# Tuning a minibinder against a Kosmotoga ArsR regulator

The starting design is a helical, 91-residue minibinder that rests mainly its first and third helices against an ArsR-family transcriptional regulator from Kosmotoga.

Target sequence, possibly a single domain: MMLSPKEFKKHLIETAISILWDQWEKLGAWIGPGERFKFYSDPEAAVVFSGYFSRYEKRLQKISEEWISANKEHLNTVRLKRMSKELSNEYGITVPTKLKIEVTGKSKFSKFIRELDVLLPENLLPRLRLLFGCSTKAEVIFHLLTAGNSNSNQIAKERFLNQKAVFIELNKLARAGLLIEKTVGRERIFSISPNFVSVLPKPISSNSVSWVLLSAAFMVERCLSDDYLDDEYLIFSTFNDFRKTLASMLNKAMECNVSLKQESAQGFYSSVVDYWICLTKKATGR

Starting binder: MDEKIYEEAVERAMNYLDFEMGFDDEEIGNKFLNYMKSDDDVKKLIEDAIKKILKNYYGIDIDDEELLEEMVELVWEKHKDEVEELRRRYR

A model of the two together, with the target as the first chain:
Amino acid sequence: MMLSPKEFKKHLIETAISILWDQWEKLGAWIGPGERFKFYSDPEAAVVFSGYFSRYEKRLQKISEEWISANKEHLNTVRLKRMSKELSNEYGITVPTKLKIEVTGKSKFSKFIRELDVLLPENLLPRLRLLFGCSTKAEVIFHLLTAGNSNSNQIAKERFLNQKAVFIELNKLARAGLLIEKTVGRERIFSISPNFVSVLPKPISSNSVSWVLLSAAFMVERCLSDDYLDDEYLIFSTFNDFRKTLASMLNKAMECNVSLKQESAQGFYSSVVDYWICLTKKATGR
Amino acid sequence: MDEKIYEEAVERAMNYLDFEMGFDDEEIGNKFLNYMKSDDDVKKLIEDAIKKILKNYYGIDIDDEELLEEMVELVWEKHKDEVEELRRRYR
């Protein structure tokens, strides 16, 4: 049913931390058993949001730092910086003042880092990065495989990429015969050609973990601030003020069978809670 | 059970126990001790971890009680002195 603001904030934080531990497990940090989520691994989302959620679970930052030290070649630092900038500029989320991209020294946490298994099905993005380079090309192919036919703006927005770089790579891949371009109205839509898709892994998971974690961080930071957490009417009003943003973020995170069109502020808040619960059930395969 | 799966599950369980005990972190170590008051509490944690590891990462619903007990004892024997040291340090 409806969770109170305090209960919802706790649920958001706990779920995000569980998703991040699952991400680190997929990326080779053997921490032990946790909840499994049906997401492809996303190294930059894991790093950025481990930084954000470390205020609630400090070991996330330590694992992130050890992973970076051992796995620099799998990390798209340009995308990492762009994602961090977008969190601040577009969503008003306070990120740590400095993300530790350059890590020195080892901690006792280094023992948990195993070699990243790029053949693990959930590690499609790292695998594609080995094949096509740790750059925009791999991201484009990954998006088209896992999210389907798209234009350059959709790919850039959903993957936190430079739109012009995405367009250049799309055109190169189309000229090479690996993508099919179709004009639909004013939009140039790209898809992976049948011959190319036949030699690529089939999608098995959702590619939206970055948007799930962003949705959680946004709600925790902007909607459920400790300054106002005891004032339910202000909280409901705050959620209502972010109606358009929340609907957009949650839709990118995962399509759920929960309407976000409630008229009242309290009704909208309740629908967001229900949407998040639905999303987490779909992500665990329940 | 495949020997590789056995070895990896034991290693994952050992890592999990090390992580939960917090190494030298006093706050995490004290929290661990507040919930793990007896050796049987720790062994239950290990057992639950091994079951989850086998299920979640290897697709195995272990039904061999003797094998499960062997795996739990292997992890416990490796960590029992460290658990006692933690108790003395943070009591």
């Amino acid at each position: 049913m409806m969770l109170s603001p305090k209960e919802f904030k706790k649920h958001l934080i706990e779920t995000a931390i569980s998703i991040l531990w699952d991400q680190w497990e997929k990326l080779g940090a053997w921490i032990g058993p946790g909840e499994r989520f049906k997401f492809y691994s996303d190294p930059e989302a894991a790093v950025v949001f481990s930084g954000y959620f470390s205020r609630y679970e400090k070991r996330l930052q330590k694992i992130s730092e050890e992973w970076i030290s051992a796995n620099k070649e799998h990390l798209n630092t340009v995308r990492l910086k762009r994602m961090s900038k977008e969190l601040s500029n577009e969503y008003g989320i306070t990120v740590p003042t400095k993300l530790k991209i350059e890590v020195t020294g080892k901690s006792k946490f280094s023992k948990f880092i195993r070699e990243l298994d790029v053949l693990l099905p959930e590690n499609l993005l790292p695998r594609l990065r080995l094949l096509f380079g740790c750059s925009t090309k791999a991201e484009v192919i990954f998006h088209l495989l896992t999210a389907g036919n798209s234009n350059s703006n959709q790919i850039a927005k959903e993957r936190f990429l430079n739109q012009k770089a995405v367009f250049i790579e799309l055109n190169k891949l189309a000229r090479a015969g690996l993508l099919i371009e179709k004009t639909v109205g004013r939009e140039r839509i790209f898809s992976i050609s049948p011959n190319f898709v036949s030699v690529l892994p089939k999608p098995i998971s959702s590619n939206s973990v970055s948007w799930v974690l962003l949705s959680a961080a946004f709600m925790v930071e902007r909607c459920l601030s400790d300054d106002y957490l005891d004032d339910e009417y202000l909280i409901f009003s705050t959620f209502n003020d972010f109606r358009k943003t929340l609907a957009s973020m949650l839709n990118k995170a995962m399509e759920c069978n929960v309407s976000l069109k409630q008229e009242s502020a309290q009704g909208f808040y309740s629908s967001v809670v229900d949407y998040w619960i639905c999303l987490t059930k779909k992500a665990t395969g329940r | 059970m495949d020997e590789k799966i056995y070895e990896e599950a034991v290693e994952r369980a050992m890592n999990y126990l090390d992580f939960e005990m917090g190494f030298d972190d006093e706050e995490i170590g004290n929290k661990f001790l507040n919930y793990m008051k007896s050796d049987d509490d720790v062994k239950k944690l290990i057992e639950d971890a091994i079951k989850k590891i086998l299920k979640n990462y290897y697709g195995i619903d272990i039904d061999d009680e003797e094998l499960l007990e062997e795996m739990v004892e292997l992890v416990w024997e490796k960590h029992k002195d460290e658990v006692e040291e933690l108790r003395r340090r943070y009591r």

Binder helix 1 runs along the target's Trp30–Pro33 loop, the following binder loop meets the target helix bearing Lys108 and Phe112, and binder helix 3 covers target Pro33 and Arg36. All structures and outcomes here are computed predictions, not laboratory measurements.

Each variant is built on the template, the best design so far. Residues belong to the binder unless identified as the target's.

## 1. Alanine in helix 3

The mutation p.Ala49Gly removes a methyl group resting on target Pro33. The variant scores above the starting design and becomes the template. Gly49 only grazes the proline, and the contacts do not explain the gain.

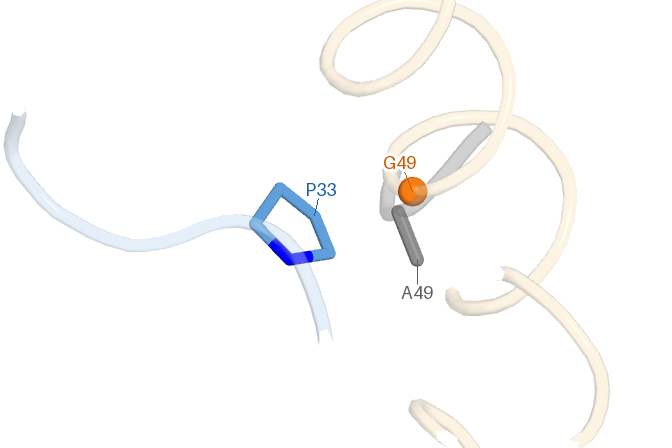
Close-up of p.Ala49Gly beside target Pro33, with the old side chain gray, the new one orange and target residues blue. Each close-up shows one of several predicted models, with close polar atoms joined by dashes; only those that persist from model to model count as bonds in the text.

## 2. Tyrosine in helix 1

Tyr16 lies against target Gly32 and Pro33. Replacing it through p.Tyr16Ile is predicted to be strongly deleterious. Ile16 reaches both residues, but Phe19 loses target Phe112 and Phe23 loses target Lys111. A flat ring may seat this helix better than a branched side chain.

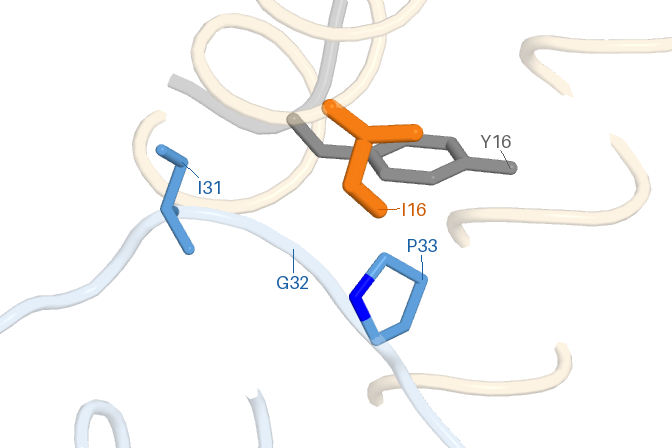
The p.Tyr16Ile site with target Ile31, Gly32 and Pro33.

## 3. Helices 2 and 3

Here p.Tyr57Lys replaces a ring touching target Glu25 and Pro33, p.Gly49Ala restores the methyl near that proline, and p.Tyr35Arg and p.Leu45Phe alter positions outside the interface. The variant underperforms in silico. Lys57 forms a salt bridge with target Glu25 while Arg12 loses its own, suggesting competition, although no mutation can be singled out.

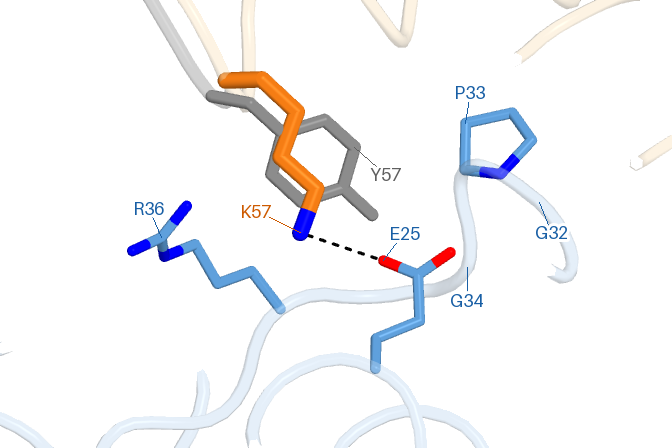
A view of p.Tyr57Lys near target Glu25, Pro33 and Arg36.

## 4. Tryptophans in helix 3

This variant combines p.Gly49Trp and p.Lys52Trp, both beside target Pro33, with p.Glu11Asp, at a contact with target Trp30 and Arg114, and p.Phe23Met, whose original ring meets target Lys108, Phe109, Lys111 and Phe112. The set is predicted to be neutral and is not kept. Both tryptophans reach the proline, Asp11 preserves the salt bridge, and Met23 retains target Lys108 and Phe112. Gains and losses may cancel.

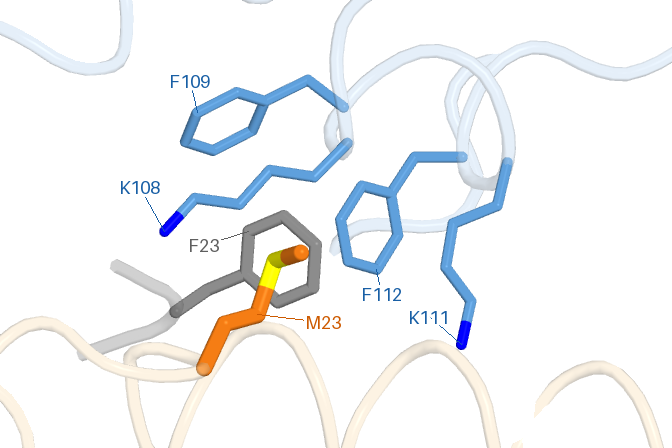
The p.Phe23Met site among target Lys108, Phe109, Lys111 and Phe112.

## 5. Aspartate at position 12

Arg12 in helix 1 pairs with target Glu25 and leans on target Trp30; p.Arg12Asp reverses its charge. The variant scores far below the template. No reliable placement emerges, plausibly because aspartate is short and repels the glutamate.

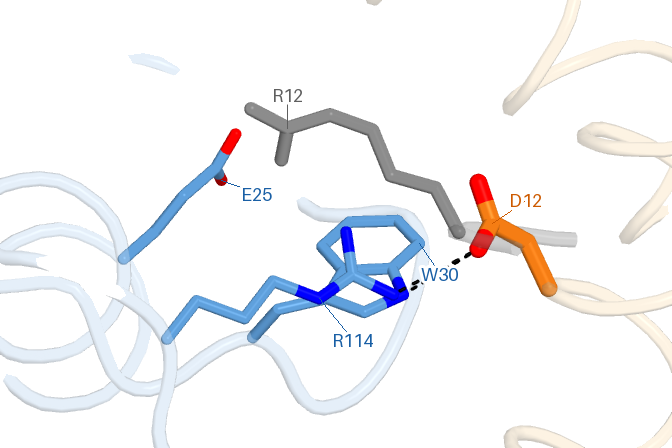
Target Glu25, Trp30 and Arg114 around p.Arg12Asp.

## 6. Around the target's tryptophan

Glu8 touches target Trp30, while Asn15 hydrogen-bonds to that residue's backbone and contacts target Phe112. The mutations p.Glu8Lys and p.Asn15Val come with p.Asp48Glu and p.Asp61Pro, both outside the interface. Together they are predicted to be very harmful. Lys8 hardly reaches the tryptophan, and Val15 offers only nonpolar contact; either could contribute.

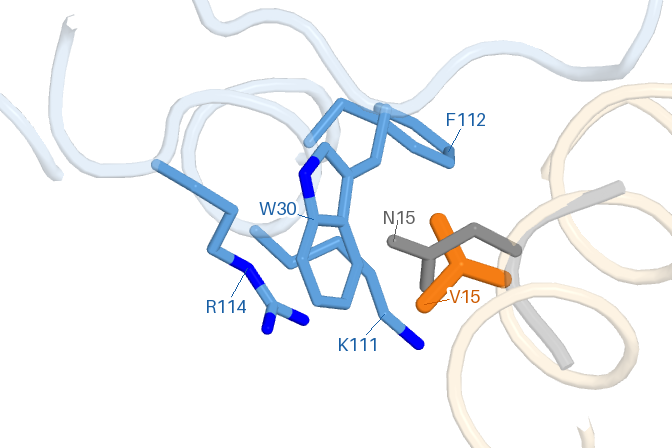
Close-up of p.Asn15Val with target Trp30, Lys111, Phe112 and Arg114.

## 7. An isomer in helix 2

Ile28 sits against target Arg59, and p.Ile28Leu moves its branch point. The swap is predicted to be harmless but is not adopted. Leucine makes the same contact, so either shape seems to fit.

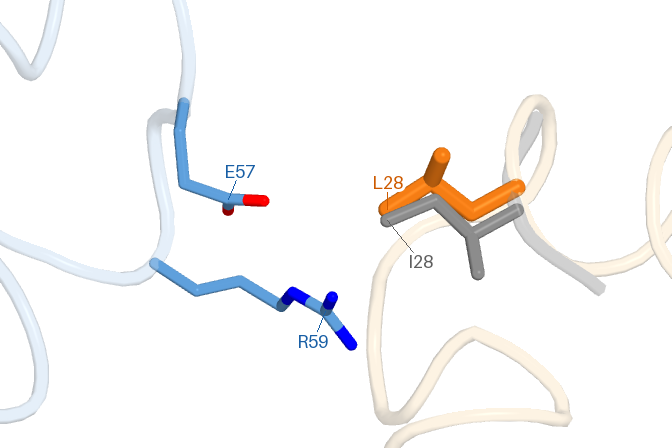
The p.Ile28Leu site beside target Glu57 and Arg59.

## 8. A longer amide

In helix 3, p.Asn56Gln lengthens a side chain lying against target Arg36. The variant scores about level with the template, which stays. Gln56 keeps that contact, suggesting room for the extra methylene.

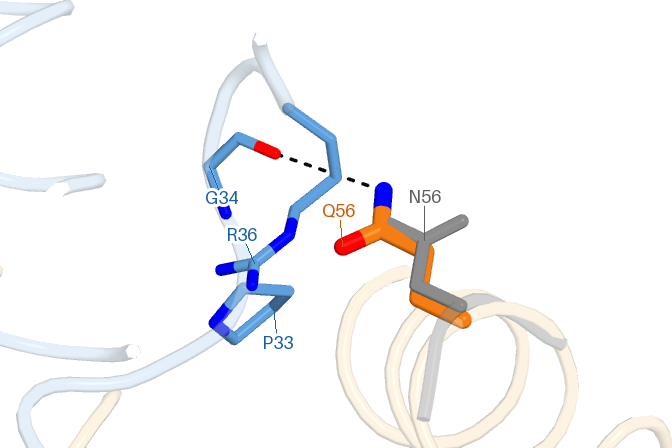
Target Pro33, Gly34 and Arg36 around p.Asn56Gln.

## 9. Leucines in helix 1

Phe19 nestles among target Trp21, Ile31, Arg59 and Phe112, and the Gly22 backbone hydrogen-bonds to that arginine. Here p.Phe19Leu and p.Gly22Thr join p.Asn15Leu, beside target Trp30, and p.Tyr57Pro, beside target Glu25 and Pro33. The combination is inferior by the score. Leu19 keeps much of the packing, but Leu15 lacks the hydrogen bond, Pro57 leaves the interface and Phe23 loses most of its partners. The cost may be shared.

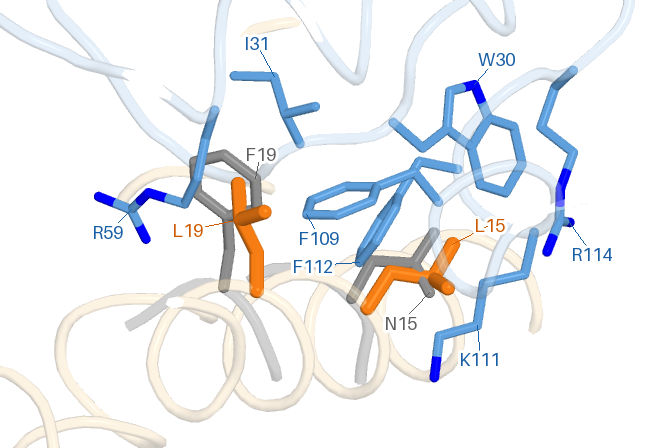
Both p.Phe19Leu and p.Asn15Leu, with target Trp30, Ile31, Arg59 and Phe112.

## 10. Valine at position 15

Now p.Asn15Val alone replaces the amide bonded to the backbone of target Trp30. It underperforms heavily in silico. Valine touches target Trp30, Ile31 and Phe112, while Phe19 and Phe23 shed contacts. Variant 4 loses the same hydrogen bond without a net penalty, so valine's branching, awkward in helices, probably matters too.

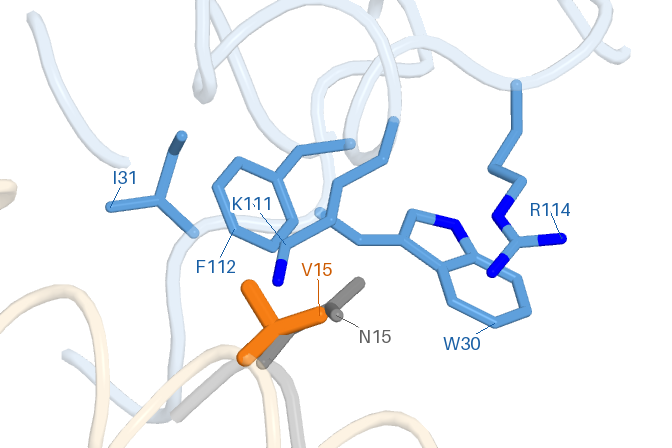
The p.Asn15Val site among target Trp30, Ile31 and Phe112.

## 11. Acids in helix 1

The mutation p.Phe19Asp replaces the ring between target Trp21, Ile31 and Phe112, and p.Asp18Glu lengthens the partner of target Lys111. Alongside, p.Glu8Leu and p.Lys52Ile alter contacts with target Trp30 and Pro33, respectively. The variant is far inferior by the score. Its position is uncertain; charge in a hydrophobic pocket is a likely, though not isolated, cause.

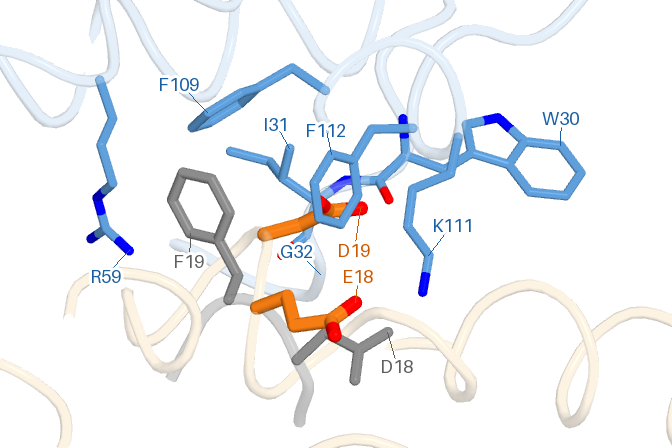
Both p.Phe19Asp and p.Asp18Glu, overlaid on the template's pose near target Ile31, Lys111 and Phe112.

## 12. Exchanging aromatic rings

Here p.Tyr16Phe and p.Tyr57Phe remove hydroxyls from rings on target Pro33, p.Phe23Tyr adds one by target Phe109 and Phe112, and p.Gly22Glu alters the backbone partner of target Arg59. The variant scores below the template. Glu22 pairs with target Lys108 in place of Asp24, Tyr23 moves to target Arg59, and Arg12 loses its salt bridge. Loop rearrangement may be partly responsible.

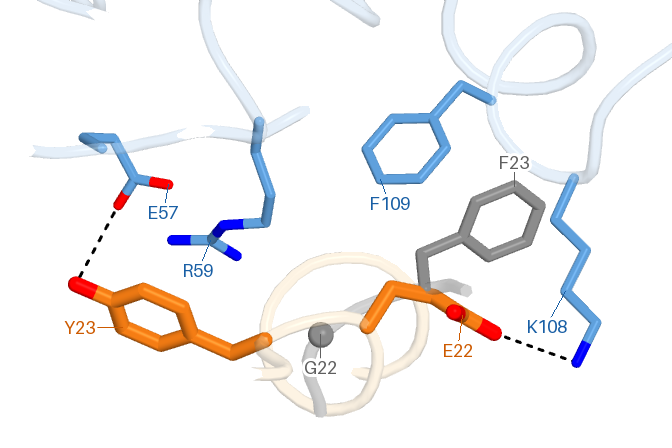
Both p.Phe23Tyr and p.Gly22Glu near target Arg59, Lys108 and Phe109, with the template overlaid on the new pose.

## 13. Along the target's loop

The mutations p.Glu8Gln and p.Glu11Gln neutralize acids touching target Trp30, while p.Tyr16Lys and p.Tyr57Leu replace rings on target Pro33. The set is predicted to be highly deleterious. Gln11 loses the salt bridge to target Arg114, and Lys16 misses the proline, though Leu57 reaches it. This fits a preference for a ring at position 16 without isolating it.

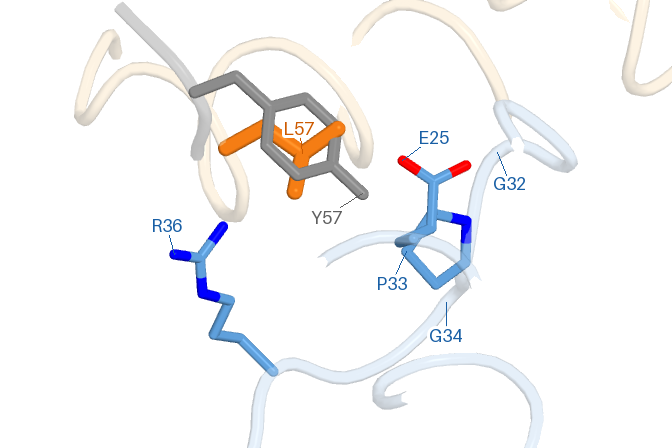
A view of p.Tyr57Leu with target Glu25, Pro33 and Arg36.

## 14. Glutamine at position 12

With p.Arg12Gln, a neutral amide replaces the partner of target Glu25 and Trp30. The variant scores far below the template and cannot be placed confidently. Since glutamine and aspartate both fare badly, arginine's positive charge and reach probably matter in themselves.

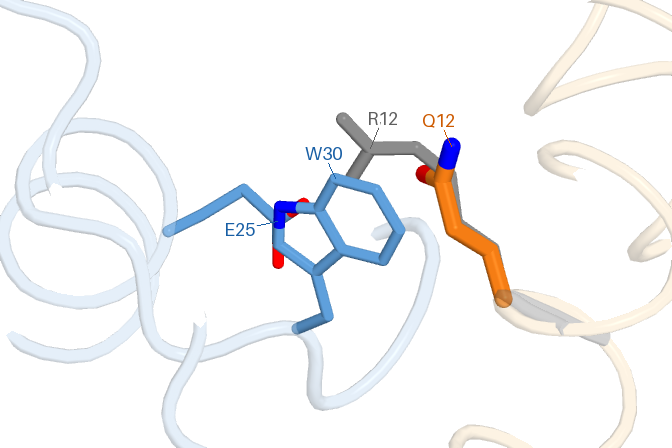
The p.Arg12Gln variant overlaid on the template's pose beside target Glu25 and Trp30.

## 15. Helices 2, 3 and 4

Beside target Arg59, p.Ile28Leu returns, joined by p.Asn30Lys, p.Glu47Lys and p.Glu82Asp at positions without lasting target contact. The variant outperforms the template in silico, and all four mutations are carried forward. Leu28 just brushes target Glu57 and Arg59, and the others remain off the interface. Leucine alone is neutral, so the others probably contribute, but the contacts do not show how.

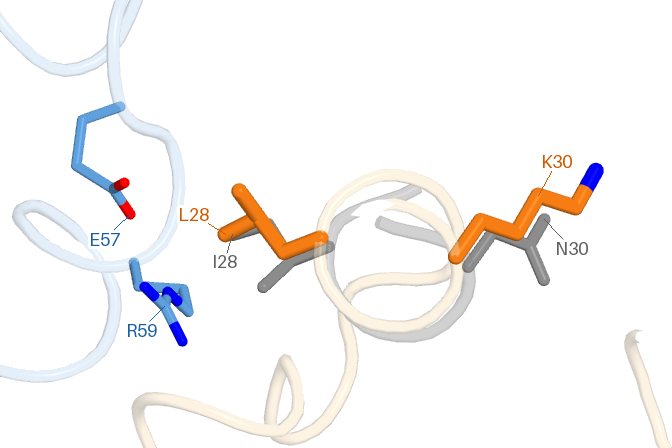
Both p.Ile28Leu and p.Asn30Lys, with target Glu57 and Arg59.

## 16. Relocating arginine

Here p.Glu11Arg and p.Arg12Gln replace the partners of target Arg114 and Glu25, respectively; p.Phe23Trp enlarges the ring on target Phe109 and Phe112; and p.Tyr57Arg replaces one on target Pro33. The set is predicted to be severely harmful. Arg57 pairs with target Glu25 but approaches positively charged target Arg36, the original bridges at positions 11 and 12 vanish, and Trp23 disengages. Given variant 14, losing Arg12 could suffice.

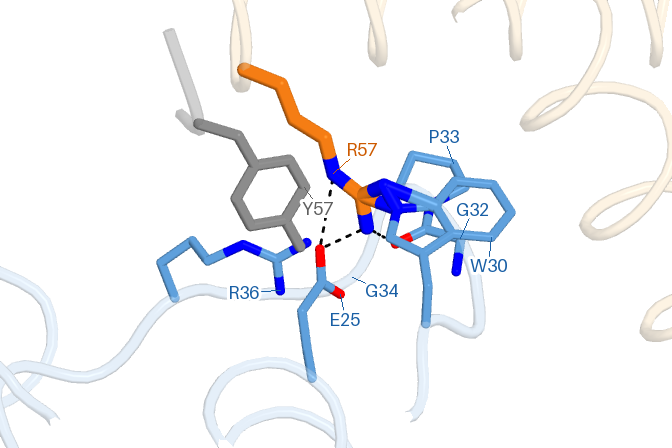
Target Glu25, Trp30, Gly32 and Arg36 around p.Tyr57Arg.

## 17. Phenylalanine at position 45

Leu45 in helix 3 makes no stable target contact, and p.Leu45Phe enlarges it. The variant is inferior by the score. Phe45 also stays off the interface, while Asp24 loses touch with target Phe109; the bulk may disturb the binder's own packing.

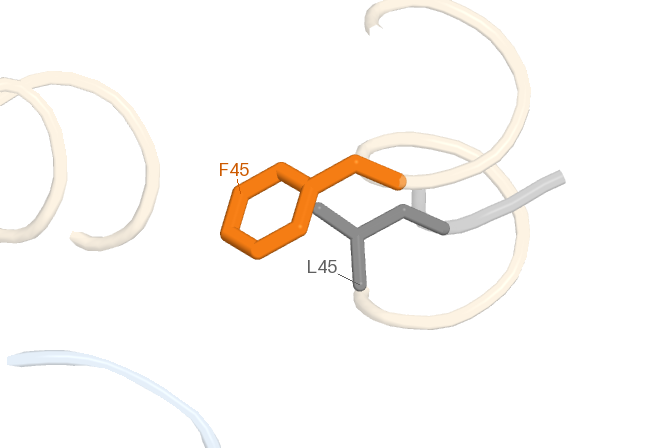
Close-up of p.Leu45Phe, with no target residue near enough to draw.

## The resulting design

Variant 15 is best overall and scores far above the start. It carries p.Ile28Leu, p.Asn30Lys, p.Glu47Lys, p.Ala49Gly and p.Glu82Asp, and its interface is predicted with confidence.

Final binder: MDEKIYEEAVERAMNYLDFEMGFDDEELGKKFLNYMKSDDDVKKLIKDGIKKILKNYYGIDIDDEELLEEMVELVWEKHKDDVEELRRRYR

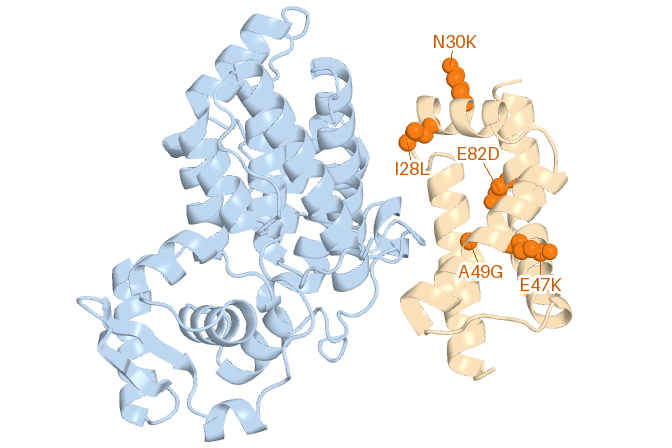
The final complex, with the target pale blue, the binder pale orange and changed side chains as orange spheres.

## What this target wants

The predictions favor preserving helix 1: long, positive Arg12 for target Glu25 and Trp30, a small amide at position 15 for that tryptophan's backbone, and an aromatic ring at position 16 over target Gly32 and Pro33. Single mutations support each.

Combined mutations suggest, less firmly, hydrophobic Phe19 and Phe23 around target Phe109 and Phe112, Tyr57 on target Pro33, and an acid at position 11 for target Arg114. Asp18 and Asp24 add modelled salt bridges to target Lys111 and Lys108.

Conservative swaps appear tolerated at positions 28 and 56, and the predicted gains come from the interface's edge or beyond. The predictions argue against removing Arg12, putting valine at 15 or isoleucine at 16, enlarging Leu45 to phenylalanine and, probably, burying a charge at 19.